A tryptophan on a helix, among phenylalanines, arginines and glutamates, is the landmark of this site on holo-[acyl-carrier-protein] synthase from Bacillota. The binder is a nanobody, numbered sequentially along its chain rather than by an antibody scheme. Every structure and binding effect here, however plausible, is a prediction and not a measurement.

Target: MNGSVGMDLAEISRIRKAMENPRFLLEFFTESERAYITARHTPEQSAAGAWAAKEAFSKAVGTGVRGWSLREVEVLHDPLGQPVLRLHGRAAQQFSDYAFSLSISHTDTMAAAVVLAEKQGGK

Starting nanobody: QVQLVESGGGLVQPGGSLRLSCAASRSIEFSYLVGWYRQAPGKERESVASHRFLGSPTYADSVKGRFTISRDNAKNTVYLQMNSLKPEDTAVYYCTTRSGRSPGPSWGQGTQVTVSS

Here is the predicted structure of the unmutated complex.
């Protein structure tokens, strides 16, 4: 299997400080993401995980954030609580032939995210 | 939507210093990226220095140790301190920012830096 991998680490304390200003979440996260984050026991941990996931995504696709915005790459959760990526807008168009896998892990101080980007065959 | 105005360019002798300023029309506190690019005549625009939100500053190899990017969020201003200037640093220097909502960067009009004896 051939795919591109991106990874990122985010310091939870830096996310906590950024969250002191409500413009941080408004700037980088969708309403759905903000609703999930603010409902957690530890909102800064969830925000750090989502931030790391967006950064890991940009690394996995190999172009950085070009032609799309970070808000177009949503970190959502399935019914089992597993994190998943959902693309919309220009990101969805630009990466329409890709499949993504996401994993997030935390310590007390760090959030880590790994994204596997696989270009779909055929069609 | 954000307007960027560079200043501080000029003519300087080799070994000299300049400090570029970039005034932004909106808050840059949560800009995903602030940075400086340059373009010499006949060449492509190249990254000089950048600073991602929650990241460390990064620099082109040709300017490491000589240039420093910084910002003053209260003044909505990005700076580039340029020391030990060389003739090959001669270029138009452009400020850039990128928000978390926009698919692309915003650019200023540029300021000319000329390093010549």
């Amino acid at each position: 299997m051939n795919g591109s991998v991106g990874m990122d680490l985010a310091e939870i304390s830096r996310i906590r400080k950024a969250m002191e200003n409500p413009r941080f979440l408004l700037e980088f996260f969708t309403e759905s993401e903000r609703a999930y984050i603010t409902a957690r026991h530890t909102p800064e941990q969830s925000a750090a995980g989502a931030w790391a996931a967006k950064e890991a995504f940009s690394k996995a696709v190999g172009t950085g954030v070009r032609g799309w915005s970070l808000r177009e790459v949503e970190v959502l959760h399935d019914p089992l609580g597993q994190p998943v990526l959902r693309l919309h807008g220009r990101a969805a168009q630009q990466f329409s032939d890709y499949a993504f896998s996401l994993s997030i892990s935390h310590t007390d101080t760090m959030a880590a995210a790994v994204v596997l980007a696989e270009k779909q065959g055929g069609k | 939507q954000v307007q960027l105005v560079e200043s501080g360019g000029g003519l300087v002798q080799p070994g000299g210093s300049l400090r570029l300023s970039c005034a932004a029309s909106r808050s840059i506190e949560f800009s995903y990226l602030v940075g400086w690019y340059r373009q010499a005549p006949g060449k492509e625009r190249e990254s000089v220095a950048s600073h991602r939100f929650l990241g460390s500053p990064t620099y082109a190899d040709s300017v490491k140790g000589r240039f420093t990017i910084s910002r003053d969020n209260a003044k909505n201003t990005v700076y580039l301190q340029m020391n030990s200037l060389k003739p090959e640093d001669t270029a138009v220097y452009y400020c850039t920012t990128r928000s978390g909502r926009s698919p692309g960067p915003s650019w200023g009009q540029g300021t000319q830096v000329t390093v010549s004896s």

The tryptophan is target W51. The nanobody meets it with Y32 from CDR1 and with F53 and L54 from CDR2, while CDR3 follows the target from V65 to R71. Each variant is made from, and compared with, the template: the best design so far, initially the starting nanobody. All mutations are in the nanobody.

Q: What does R98S do in CDR3?

A: Computed binding is about unchanged, and the template stays. R98 lies against target V65 and hydrogen bonds to its backbone, whereas serine keeps no lasting contact. Nearby, nanobody G100 gains a backbone hydrogen bond to target S69, and nanobody P103 loses one to target G67. The arginine appears dispensable.

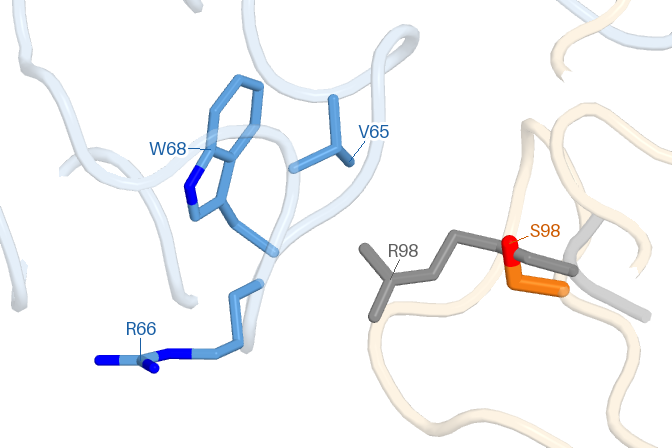
R98S beside target V65, R66 and W68, with the old side chain gray, the new one orange and target residues blue. Dashes in these pictures mark polar contacts in a single prediction; the text goes by what most predictions agree on, which may be fewer bonds.

Q: How does P103A, further along CDR3, compare?

A: It ranks about level and is not kept. Like proline, alanine rests against target G67, W68 and R90 and forms a backbone hydrogen bond with G67. These contacts seem not to require the proline ring.

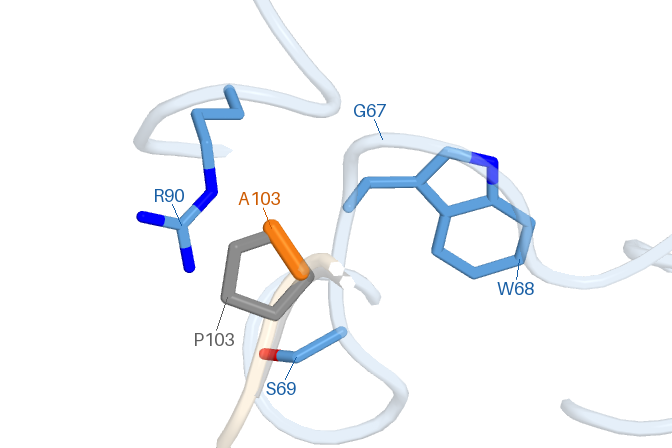
P103A with target G67, W68, S69 and R90.

Q: What follows from R98K?

A: The variant is predicted to bind more tightly and becomes the template. Lysine keeps the positive charge and the contact with target V65, but hydrogen bonds to the backbone of target W68 instead of V65. Its slimmer end may fit this loop better, though the contacts alone do not establish why.

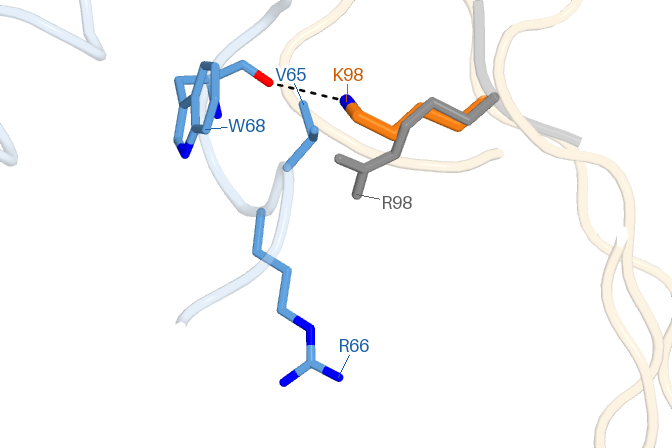
R98K near target V65, R66 and W68.

Q: How does F30D/F53L, spanning CDR1 and CDR2, fare?

A: It underperforms in silico and is dropped. F30 touches target N21, R23, F24 and E27. Aspartate forms a salt bridge with R23, but leaves N21 and F24 and puts negative charge near E27. L53 keeps target F24, F28 and W51 while losing A18. Lost nonpolar contact and charge repulsion could outweigh the salt bridge, but neither mutation is tested alone.

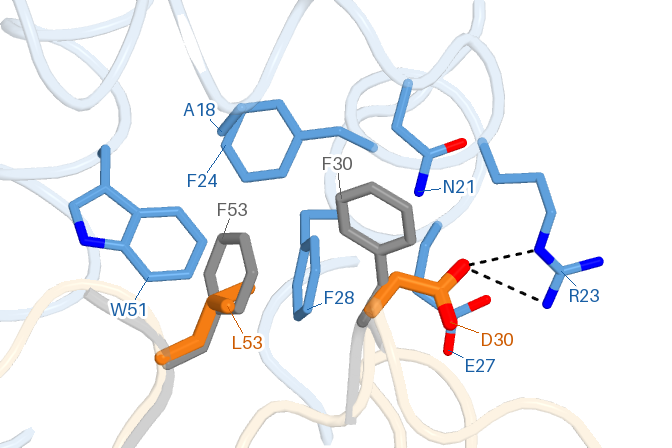
F30D/F53L with target A18, N21, R23, F24, E27, F28 and W51.

Q: And F53L/L54F, both in CDR2?

A: Computed binding goes up, and this pair enters the template. L53 retains target F28 and W51 but gives up A18 and F24. F54 takes over that surface and reaches target I15, while keeping leucine's contacts with R14 and W51 and its backbone hydrogen bond to R14. Nanobody E29 also gains a hydrogen bond to target N21. Moving the aromatic ring along by one residue plausibly fills this hydrophobic patch better, and L53 is evidently acceptable in this pairing.

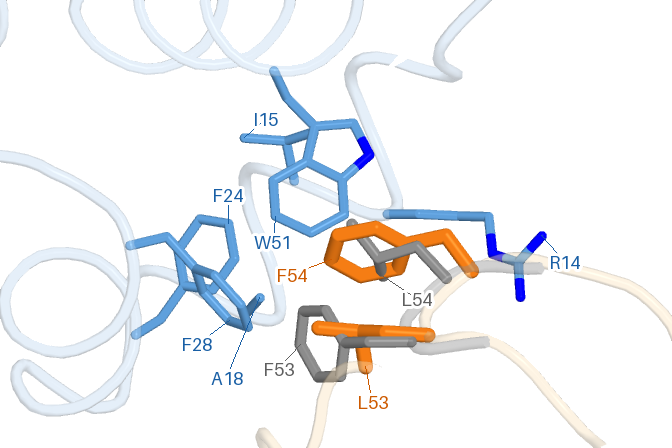
F53L/L54F among target R14, I15, A18, F24, F28 and W51.

Q: What is the effect of Y32T in CDR1?

A: The variant is far less likely to bind, by the model, so Y32 stays. Tyrosine touches target F28, W51, E55, V65 and L70 and hydrogen bonds to E55. Threonine reaches only F28, and CDR3 loses backbone hydrogen bonds to target S69 and R71. This lone mutation suggests that the pocket needs a long aromatic side chain with a polar tip, which may also steady CDR3.

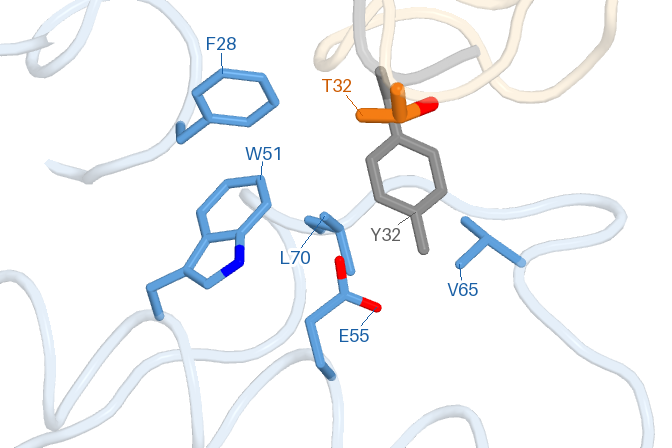
Y32T with target F28, W51, E55, V65 and L70.

Q: Where does F54V/S99Q rank?

A: Far lower, and the template is retained. Valine touches target I15 and W51 but loses the ring's contacts with R14, A18 and F24. In CDR3, S99 only grazes target E27, and glutamine finds no stable partner. Neighbouring G100 loses backbone hydrogen bonds to target E27 and R71. An underfilled patch at 54 is a likely cause, although S99Q may contribute.

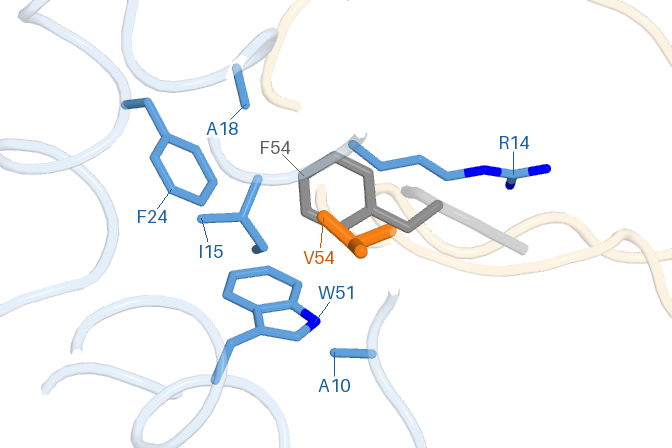
F54V with target R14, I15, A18, F24 and W51.

Q: What happens with F54S/S102F?

A: Computed binding goes down sharply, and the variant is discarded. In the template, F54 covers the hydrophobic patch, while S102 in CDR3 merely brushes target W68 and S69. The model cannot place the variant reliably, so its contacts cannot explain the result. Small, polar serine would be expected to suit the patch poorly, but the added bulk at 102 could matter too.

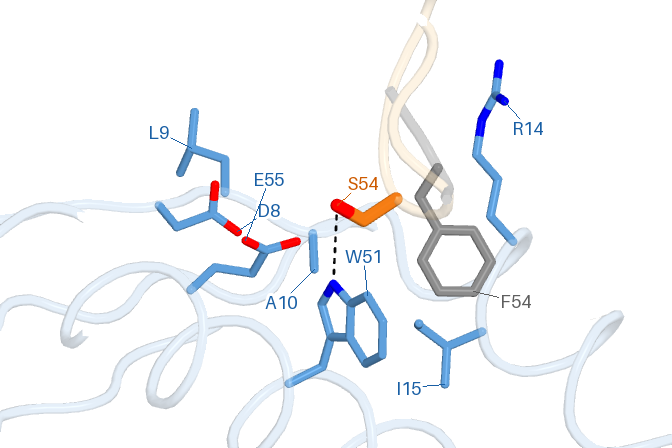
F54S with target residues including R14, I15, W51 and E55.

Q: How does G55D in CDR2 perform?

A: It ranks about the same and is not adopted. Glycine and aspartate alike make only marginal contact with target R14. No salt bridge appears, so an opposite charge in the vicinity seems insufficient to help.

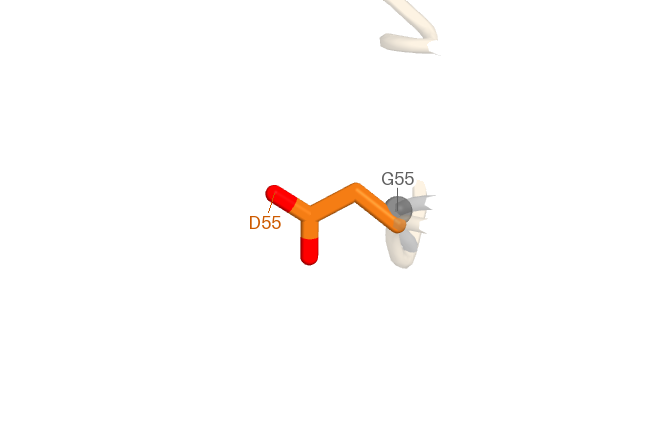
G55D, with no target residue close enough to be drawn.

Q: What comes of E29N/S102V?

A: Predicted binding holds steady, as does the template. Asparagine loses the hydrogen bond that E29 makes to target N21, and V102 only skims target S69. Nanobody K98 shifts its hydrogen bond from the backbone of target W68 to that of V65. Both mutated positions look peripheral, and the bond to N21 appears optional.

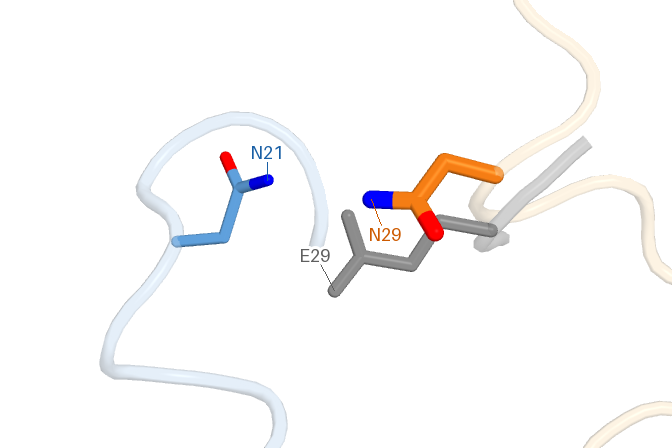
E29N beside target N21.

Q: And what of E29D/G100D?

A: The variant is predicted to bind much more weakly and is set aside. D29 also loses the bond to target N21. The backbone of G100 hydrogen bonds to target E27, S69 and R71. Aspartate instead presses against target F28, S69 and L70 and bonds to the backbone of L70 and R71, while nanobody K98 loses hold of target V65 and W68. Since losing the N21 bond was tolerated before, the likelier cause is a side chain at 100 disturbing a close backbone fit.

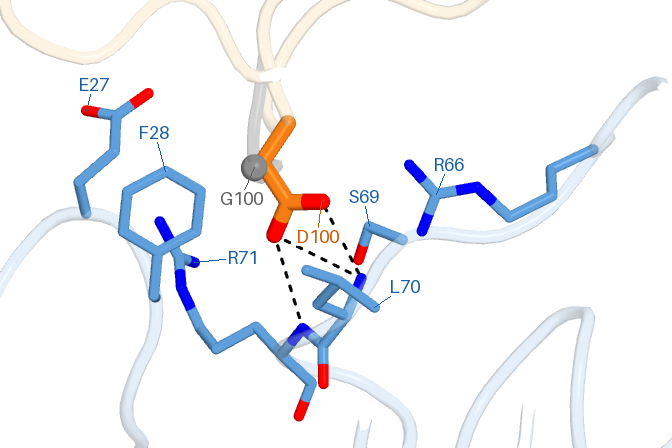
G100D with target E27, F28, S69, L70 and R71.

Q: How does K98L compare?

A: It performs about equally in silico, and K98 is retained. Leucine stays against target V65 but cannot make lysine's hydrogen bond to the W68 backbone. Neither that bond nor the charge seems essential, which leaves lysine's advantage over arginine without a clear explanation.

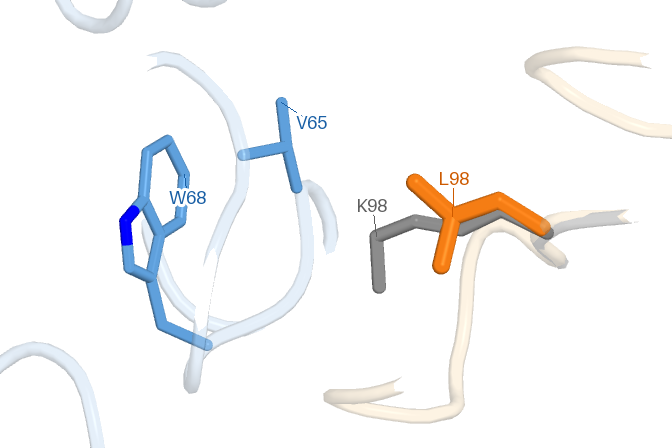
K98L next to target V65 and W68.

Q: What does L53H/F54L do?

A: It ranks far lower and is not carried forward. Histidine keeps target F28 and W51 and adds F24. L54 holds F24 and W51 but loses target R14, I15 and A18, including the backbone hydrogen bond to R14. A more polar ring at 53 and less bulk at 54 could each be costly on this hydrophobic surface.

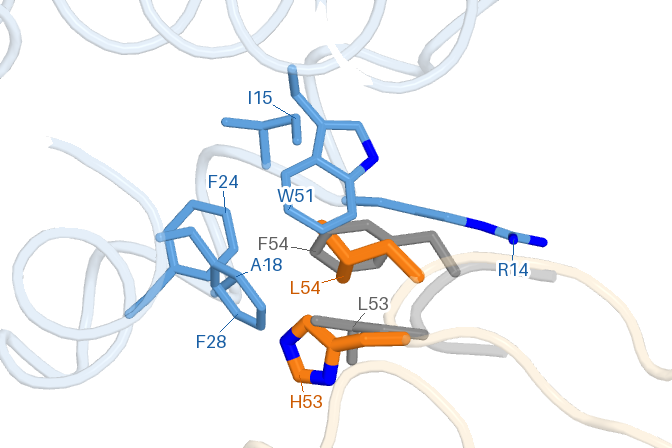
L53H/F54L among target R14, I15, A18, F24, F28 and W51.

Q: How does E29V/F54L fare?

A: Computed binding drops steeply, leaving the template as it is. Valine gives up the bond to target N21 and scarcely reaches R23. L54 again loses target R14, I15 and A18. The same loss with a different accompanying mutation points to F54L, without isolating it. The starting design has L54 too, but beside F53, so the patch may need a phenylalanine at one of these positions.

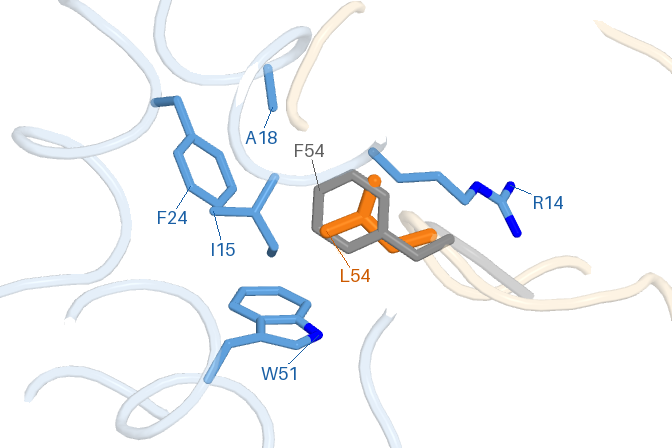
F54L with target R14, I15, A18, F24 and W51.

Q: What is the result of G100Q/P103D in CDR3?

A: The variant underperforms badly in silico and is dropped. Glutamine lies against target E27, F28, S69 and L70, and a bond to the L70 backbone replaces glycine's backbone hydrogen bonds. D103 forms a salt bridge with target R90 but loses G67 and W68. Nanobody R101 also loses its bond to target S69 and its packing against R71. Crowding at 100 again fits, though P103D may share the cost.

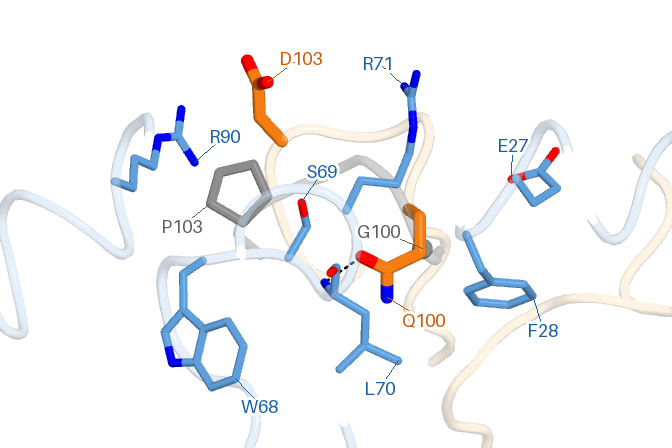
G100Q/P103D with target E27, F28, W68, S69, L70, R71 and R90.

Q: What does L33S/G104E, in CDR1 and CDR3, do?

A: It is more likely to bind, by the model, and becomes the template. Neither leucine nor serine at 33 has a persistent target contact, nor does G104. E104 forms a salt bridge with target R90, and nanobody L53 regains target F24. Reaching R90 while leaving P103 in place plausibly helps, but an indirect effect of L33S cannot be excluded.

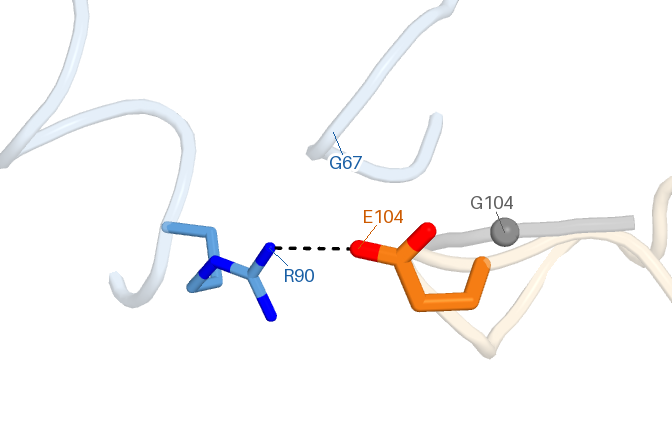
G104E with target G67 and R90.

This variant is the best overall. It carries L33S, F53L, L54F, R98K and G104E, ranks far above the start, and has a confidently predicted interface.

Final nanobody: QVQLVESGGGLVQPGGSLRLSCAASRSIEFSYSVGWYRQAPGKERESVASHRLFGSPTYADSVKGRFTISRDNAKNTVYLQMNSLKPEDTAVYYCTTKSGRSPEPSWGQGTQVTVSS

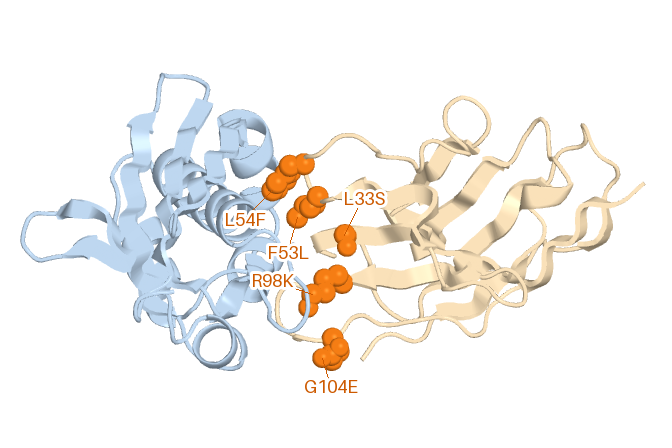
The final complex, with the target pale blue, the nanobody pale orange and side chains that differ from the start as orange spheres.

The predictions favor a binder that covers the hydrophobic surface around target W51. That means tyrosine at nanobody position 32, reaching target E55, and phenylalanine at 54 beside leucine at 53, spanning target I15, A18, F24 and F28. Nanobody F30 extends this cover toward target N21 and R23. In CDR3 they favor glycine at 100, whose backbone bonds to target E27, S69 and R71, with lysine or leucine at 98 against target V65.

Salt bridges complete the modelled interface, from nanobody R52, R101 and E104 to target E55, E27 and R90 respectively, though none is tested alone. Nanobody positions 29, 55, 102 and 103 tolerate some substitutions. The predictions argue against shrinking Y32 or F54, adding a side chain at 100, or trading an existing close fit for a salt bridge.